The site on this RelE/ParE family toxin, from a type II toxin-antitoxin system of Asticcacaulis, poses a problem of mixed chemistry. Nonpolar side chains from a strand and neighboring helices lie close to charges of both signs, so a binder has to cover the greasy surface without stranding the charged groups around it. Every structure and outcome here is a model prediction, and experiments might show otherwise.

Target sequence: MSAVKFSLSRQAEHDIREIEDYSAHRGSDKKAADYVRGLFAAFEKLAQRPGIGRARPDIPPPYLVYTVGSHLIIYRYNPKLECVEILNVLHPAMDIEKRLSEAIKEVHKGDADGTR

Starting binder, a two-helix miniprotein of 64 residues: MTIEEFRAFLYRMLEILERQKRETEERIKKSKGPDREELERMATELSYLWVRTMFALLEVNRMQ

Backbone model:
Amino acid sequence: MSAVKFSLSRQAEHDIREIEDYSAHRGSDKKAADYVRGLFAAFEKLAQRPGIGRARPDIPPPYLVYTVGSHLIIYRYNPKLECVEILNVLHPAMDIEKRLSEAIKEVHKGDADGTR
Amino acid sequence: MTIEEFRAFLYRMLEILERQKRETEERIKKSKGPDREELERMATELSYLWVRTMFALLEVNRMQ
Repeated sequence: MSAVKFSLSRQAEHDIREIEDYSAHRGSDKKAADYVRGLFAAFEKLAQRPGIGRARPDIPPPYLVYTVGSHLIIYRYNPKLECVEILNVLHPAMDIEKRLSEAIKEVHKGDADGTR
Repeated sequence: MTIEEFRAFLYRMLEILERQKRETEERIKKSKGPDREELERMATELSYLWVRTMFALLEVNRMQ
């Protein structure tokens, strides 16, 4: 058994739970479970090959985008921890800039403890 | 139970769920009719439990 080599921001975890709820409500529990499992398989793939995502002009560095099904995975590689950090999982119809701004602020809130 | 023992338990649960899903999928390939439908429901439940176990593990990992 291998250690998990990805992490989810709190916003990414919220995004996945919303996707699960929406899929179950609009479709079937089987489709929702399979879809969410597929998202985690993509996270594992990104953890093994962090460079397969693409930079976009509307996404601030160092974040990359990778498409799975109907969703965009927004992530970065953390070389210190040697893991992939999943920032968001967003549908393209969402206000991506607003969602990313909120998620990035939440991540940096934990970093800005003021000791340096 | 310590946080480290709980983390180990969650990793073991993921392994069991992955193995059970693989075994169930092999049985689906060999089955027909109502047996297949029941096995497919079981495979879905195993995926659901896997996702819940993974969420628990990620929460435990945040406590570091």

A script chooses the mutations, all in the binder. Each mutant is built on and compared with the baseline, the best design up to that point.

## Mutant 1: E26A

Binder Glu26, in helix 1, has no steady contact with the target. For E26A, we'd expect binding on par with the baseline's. Ala26 makes no contact either, which probably explains the indifference. The baseline stays.

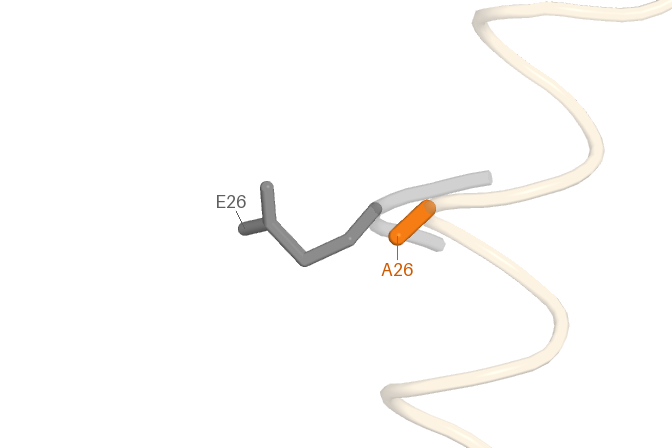
E26A, with the old side chain gray and the new one orange; target residues, blue in these close-ups, are too distant to be drawn. The close-ups each come from a single predicted structure, whose polar contacts are dashed; the text follows the consensus of the predictions, so the two can differ.

## Mutant 2: Y11E+L58V

Binder Tyr11, in helix 1, rests against target Met1, Ala3 and Val4 and hydrogen-bonds to the Val4 backbone. Leu58, in helix 2, covers the target's strand residues Phe6 and Leu8. The pair seems to diminish predicted affinity and is dropped. The binder docks differently, with Glu11 pairing with target Arg17 and Val58 meeting target Glu20, Ala33 and Val36. Either lost nonpolar contact could have loosened the original pose.

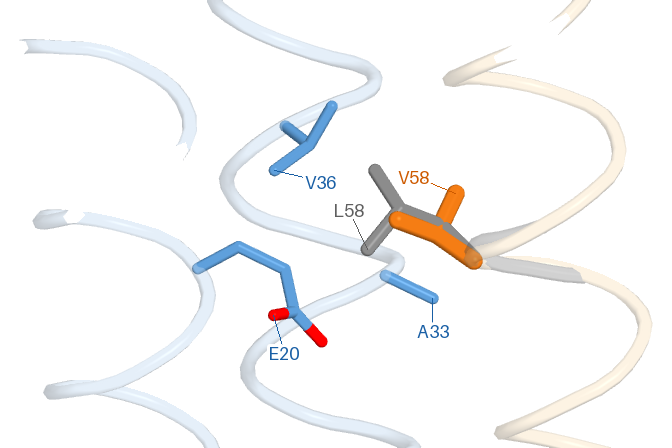
Overlay of L58V with target Glu20, Ala33 and Val36.

## Mutant 3: E45R+F55R

In helix 2, binder Glu45 has no steady contact, while Phe55 lies against target Glu13, Ile16, Arg17 and Phe40. This mutant gives a predicted affinity gain and becomes the baseline.

Arg45 stays clear of the target. Arg55 lies along target Arg17, despite their like charges, and takes over the salt bridge to target Glu20 from binder Arg52. Binder Trp50, Val51 and Leu57 gain contacts with target Glu44, Phe40 and Val4, respectively. Arginine's long stem and charged tip plausibly suit this polar edge, though neither mutation is tested alone.

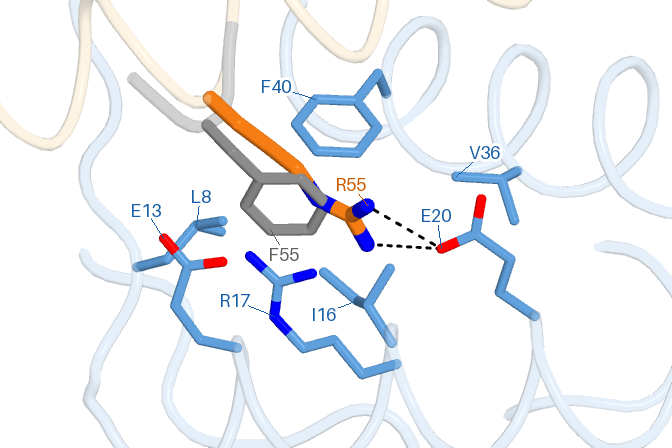
F55R among target residues including Glu13, Ile16, Arg17, Glu20 and Phe40.

## Mutant 4: E18A+L57K

Binder Glu18, in helix 1, sits near the like-charged target Glu44, and Leu57, in helix 2, touches target Val4. Versus the baseline, the mutant is predicted to bind far worse, so it is set aside. In a new pose, Lys57 pairs with target Glu20 and Ala18 grazes target Glu13. A charge beside Val4 may cost more than easing the repulsion saves, but the effects are not separated.

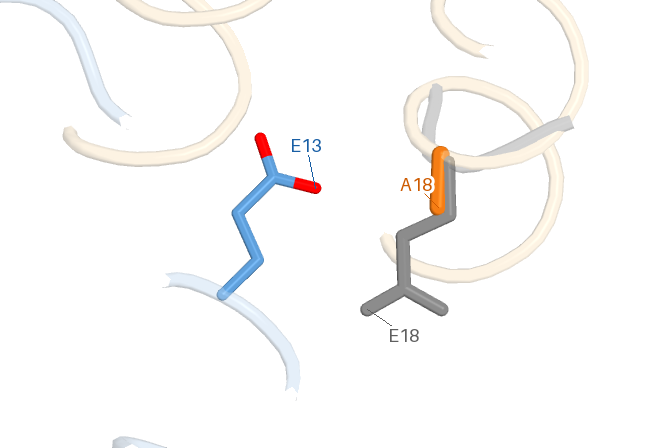
Overlay of E18A with target Glu13.

## Mutant 5: V51E+R55S

Binder Val51 nestles against target Val36, Arg37 and Phe40, and Arg55 bridges to target Glu20. For V51E+R55S, we'd expect much weaker binding than the baseline's, and it is not kept. No reliable pose emerges. Glutamate probably fits poorly on the nonpolar patch, and serine is too short to replace the bridge.

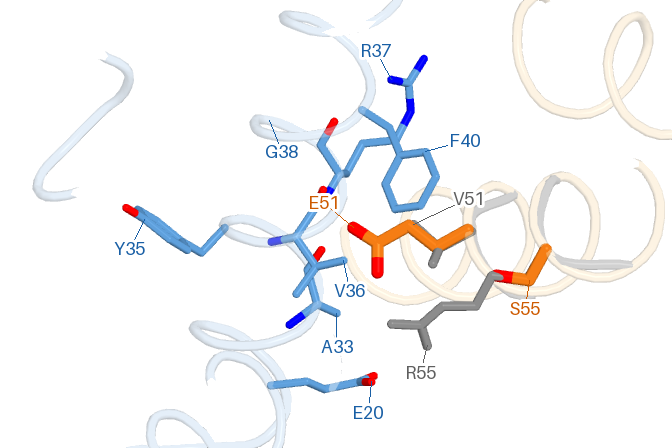
Overlay of V51E+R55S with target residues including Glu20, Val36, Arg37 and Phe40.

## Mutant 6: S47I

Binder Ser47, in helix 2, touches target Arg37. S47I seems to enhance predicted affinity and is carried forward. Ile47 reaches target Ala33 as well as Arg37. Binder Thr44 and Tyr48 now meet target Asp29, with Tyr48 hydrogen-bonding to its backbone, while Trp50 and Val51 give up some packing. The likely benefit is a larger nonpolar group covering the alanine and the arginine's hydrocarbon stem.

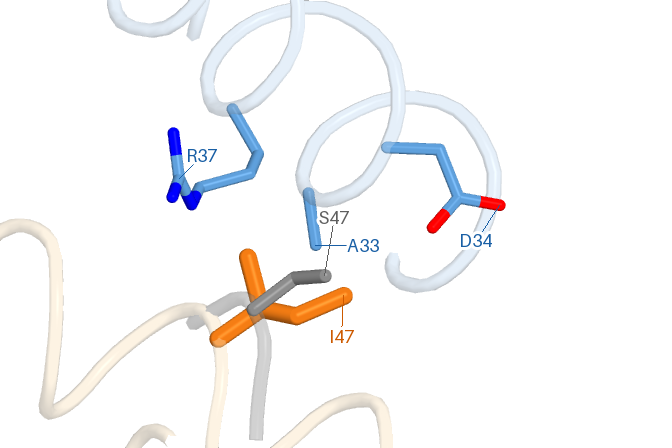
S47I beside target Ala33, Asp34 and Arg37.

## Mutant 7: L58G

Binder Leu58 sits on target Phe6 and Leu8. L58G brings a large predicted affinity loss and is discarded. The model cannot place the binder with confidence. Glycine both removes the side chain covering the strand and tends to destabilize helices, and either could explain the result.

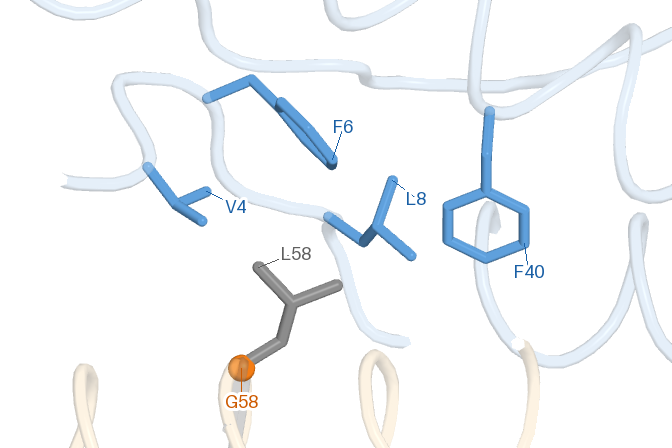
Overlay of L58G with target Val4, Phe6, Leu8 and Phe40.

## Mutant 8: Y11W

Binder Tyr11 lies on the target's N-terminal residues and hydrogen-bonds to the Val4 backbone. Versus the baseline, Y11W binds worse in the model, so tyrosine stays. Trp11 keeps target Ala3 and Val4 but loses Met1 and the hydrogen bond. Binder Leu14 and Glu15 also lose interactions with Met1, though Leu57 gains packing on Val4. Tyrosine's size and hydroxyl appear to matter beyond its being aromatic.

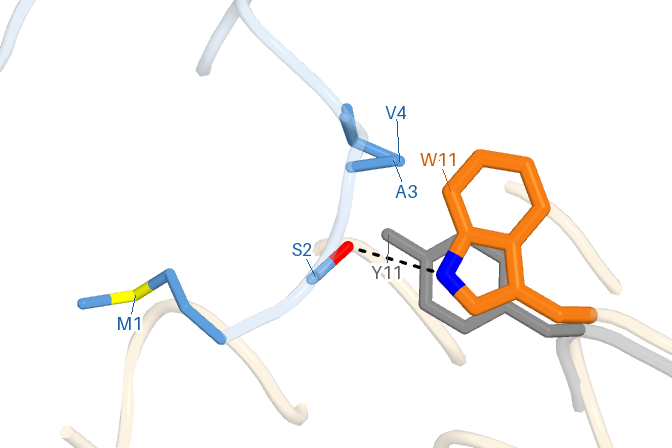
Y11W beside target Met1, Ser2, Ala3 and Val4.

## Mutant 9: F9I+Y11E+Q20E+R55L

Binder Phe9 and Gln20, in helix 1, have no steady target contacts. Tyr11 holds the target's N-terminus and Arg55 pairs with target Glu20. We'd expect this mutant to bind much more weakly than the baseline, which remains. Its placement is uncertain. Losing both the tyrosine and the salt bridge is a plausible cause, but no single mutation can be blamed.

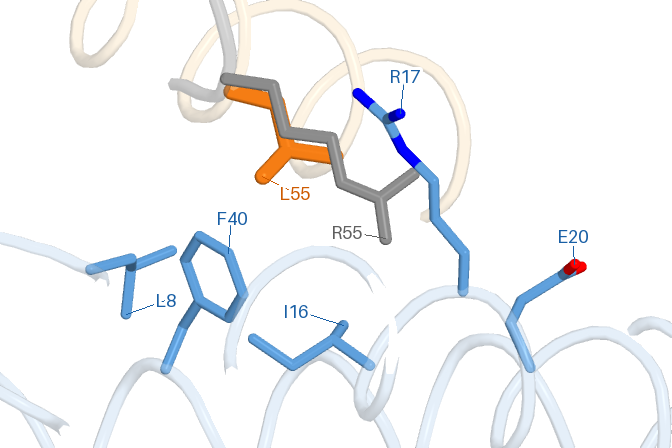
R55L with target Leu8, Ile16, Arg17, Glu20 and Phe40.

## Mutant 10: R7Q+K21I+A43K+Q64L

Binder Arg7 and Lys21 in helix 1, Ala43 in helix 2 and the terminal Gln64 all lack steady target contacts. Together the mutations seem to enhance predicted affinity, and all enter the baseline.

Gln7 and Leu64 remain off the interface. Ile21 brushes target Arg37, and Lys43 brings a like charge near it. Binder Glu25 gains a salt bridge to Arg37, while Trp50 loses its packing on Arg37 and Arg55 its packing on target Arg17. The new bridge may help, but these mixed changes do not clearly explain the gain.

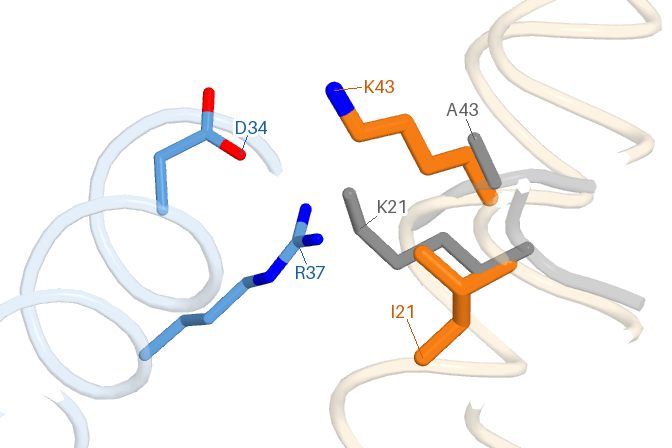
K21I+A43K near target Asp34 and Arg37.

## Mutant 11: I47A+R62P

Binder Ile47 covers target Ala33 and Arg37. Arg62, late in helix 2, hydrogen-bonds to the target's Leu8 backbone, pairs with its Glu13 and lies against its like-charged Arg10. The result is a large predicted affinity loss, and the baseline stands. No dependable pose is found. Alanine offers less packing, while proline cannot make arginine's polar contacts and probably distorts the helix.

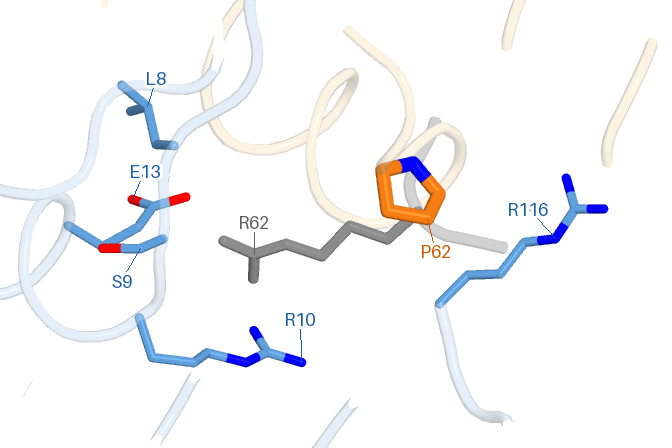
Overlay of R62P with target residues including Leu8, Arg10 and Glu13.

## Mutant 12: Y48Q+V51I

In helix 2, binder Tyr48 contacts target Glu20, Asp29 and Ala33 and hydrogen-bonds to the Asp29 backbone. Val51 touches target Val36. Versus the baseline, the mutant is predicted to bind better, and it takes over.

Gln48 only skims Asp29 and Ala33, Ile51 stays on Val36, and binder Arg55 settles back against target Arg17. Isoleucine may fill the space more snugly, or losing the bulky ring may let the helix sit better. The contacts do not decide between these readings.

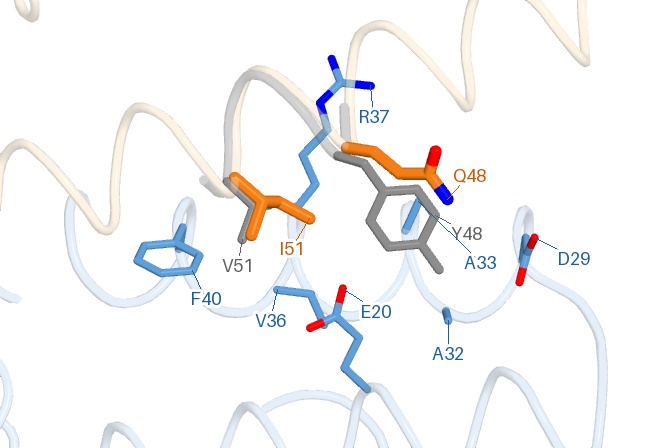
Y48Q+V51I with target residues including Glu20, Asp29, Ala33 and Val36.

## Mutant 13: I47M+I51A

Binder Ile47 rests on target Ala33 and Arg37, and Ile51 on target Val36. For I47M+I51A, we'd expect far weaker binding than the baseline's, so both isoleucines stay. The pose shifts, and neither new residue holds a steady contact. A flexible methionine and a small alanine probably fail to reproduce the fit of the branched side chains.

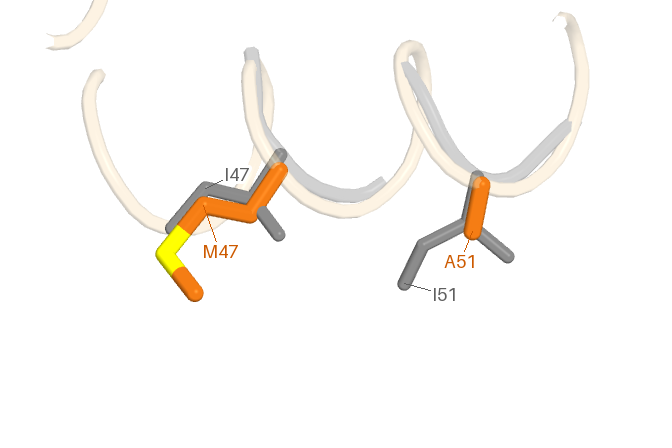
Overlay of I47M+I51A, with no target residue near enough to draw.

## Mutant 14: E40N+R55E+L57V+E59D

Along helix 2, binder Glu40, Arg55 and Glu59 pair with target Lys30, Glu20 and Arg10, respectively, and Leu57 grazes target Val4. The set seems to diminish predicted affinity sharply and is dropped. The model settles on no clear pose. Glu55 would face Glu20 with the same charge, and the shorter Asn40 and Asp59 may weaken the other pairings.

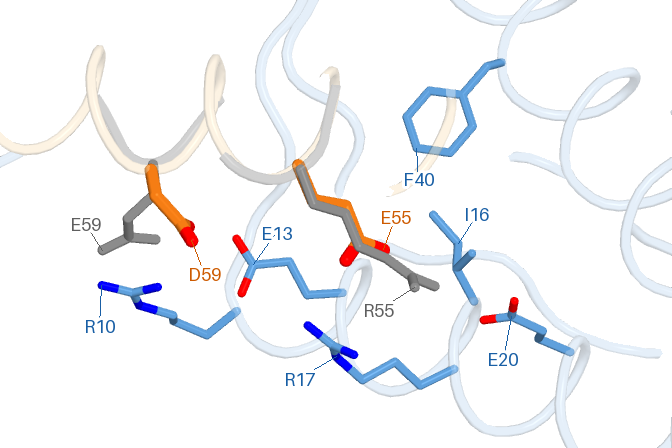
Overlay of R55E+E59D with target residues including Arg10, Glu13, Arg17 and Glu20.

## Mutant 15: I47R+R55N

Binder Ile47 lies over target Ala33 and Arg37, while Arg55 runs along target Arg17 and pairs with Glu20. This mutant shows a large predicted affinity loss and is not adopted. The binder relocates, leaving both new residues without steady partners. In the old pose, Arg47 would likely repel Arg37, and Asn55 could form no salt bridge.

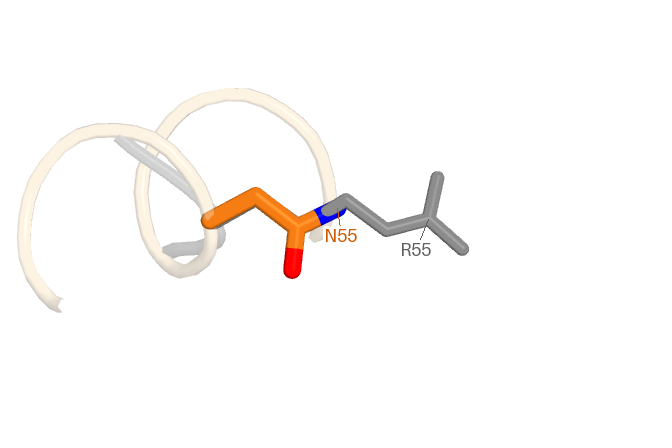
Overlay of R55N, with no target residue within drawing range.

## Mutant 16: I21W+E25W

In helix 1, binder Ile21 lightly touches target Arg37, and Glu25 forms a salt bridge with it. Versus the baseline, the mutant is predicted to bind far worse and is discarded. It has no convincing placement. The bulky rings may crowd this edge, and Trp25 cannot balance the arginine's charge.

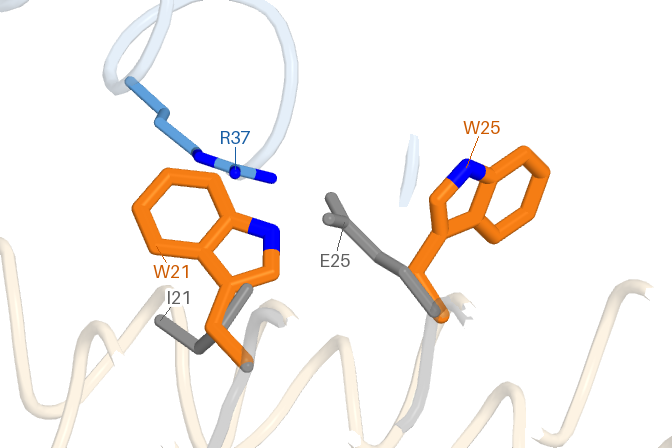
Overlay of I21W+E25W with target Arg37.

## Mutant 17: I21L

Binder Ile21 makes only glancing contact with target Arg37. For I21L, we'd expect binding about level with the baseline's, and isoleucine is retained. Leu21 touches Arg37 just as lightly, as might be expected of a side chain of similar size. The bridge from binder Glu40 to target Lys30 disappears, suggesting that it contributes little.

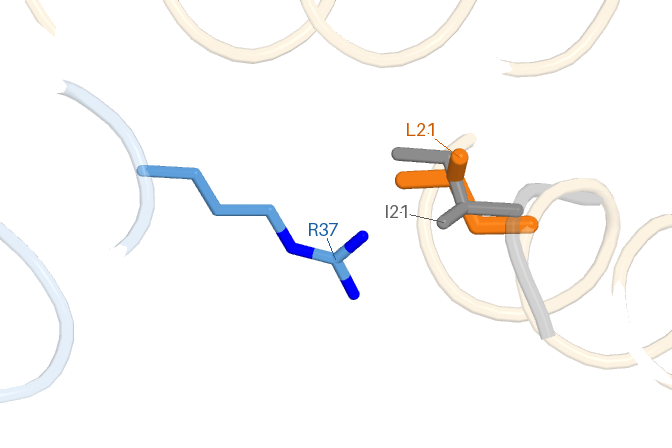
I21L beside target Arg37.

## Mutant 18: Y11R+L58D

Binder Tyr11 covers target Met1, Ala3 and Val4, and Leu58 covers target Phe6 and Leu8. The pair seems to diminish predicted affinity greatly, leaving the baseline in place. The binder adopts another pose in which neither new residue keeps a contact. Burying charges against these nonpolar surfaces is probably too costly.

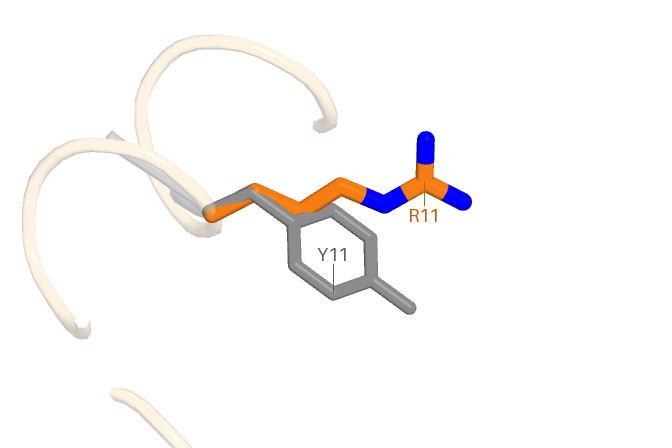
Overlay of Y11R, with no target residue close enough to show.

## Mutant 19: Y11N+L14H

In helix 1, binder Tyr11 engages target Met1, Ala3 and Val4, and Leu14 also rests on Met1. The outcome is a predicted affinity loss, and the mutations are dropped. Asn11 has no steady contact, His14 just reaches target Glu44, and binder Trp50 regains target Arg37. The more polar side chains apparently leave the target's N-terminus poorly covered.

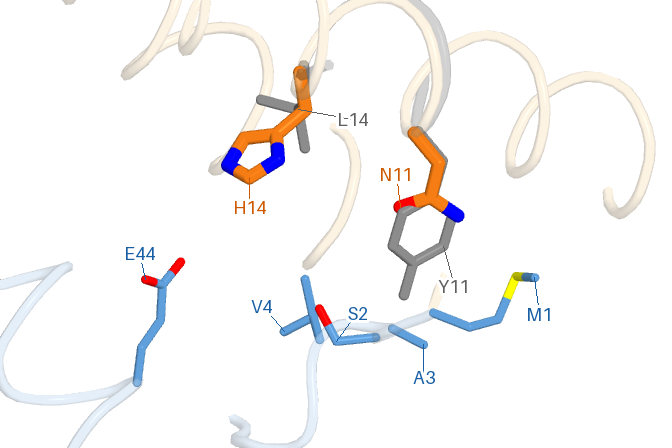
Y11N+L14H with target Met1, Ser2, Ala3, Val4 and Glu44.

## What the target wants

The best design is mutant 12, which carries R7Q+K21I+A43K+E45R+S47I+Y48Q+V51I+F55R+Q64L. It is predicted to bind far better than the starting design, with a confidently modelled interface.

Final sequence: MTIEEFQAFLYRMLEILERQIRETEERIKKSKGPDREELERMKTRLIQLWIRTMRALLEVNRML

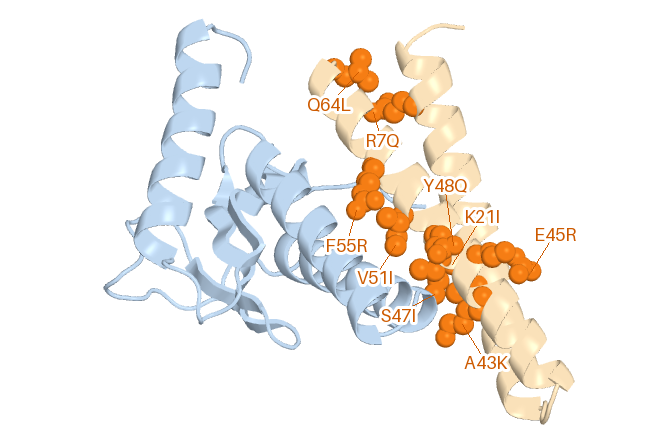
The final complex, with the target pale blue, the binder pale orange and side chains that differ from the start as orange spheres.

The predictions favor a nonpolar stripe along binder helix 2: Ile47 on target Ala33 and Arg37, Ile51 on Val36, Trp50 and Met54 on Phe40, and Leu58 on Phe6 and Leu8. On helix 1, they favor tyrosine at position 11, which both covers the target's N-terminus and hydrogen-bonds to its backbone. Single mutations support the choices at 11, 47 and 58, whereas Trp50 and Met54 are never varied.

Around that stripe, the predictions favor long side chains with complementary charges. Binder Arg55 pairs with target Glu20, Arg62 with Glu13, Glu59 with Arg10 and Glu25 with Arg37, although the evidence for these comes only from combined mutations. Binder position 26 tolerates alanine, and position 21 takes either isoleucine or leucine.

The designs that fare poorly in the model put charges at binder positions 11, 47, 51, 57 or 58, shrink the nonpolar side chains, replace Arg55 with a shorter residue, bring glycine or proline into helix 2, or place tryptophans at both 21 and 25. New salt bridges gained in a shifted pose do not appear to make up for losing the original packing.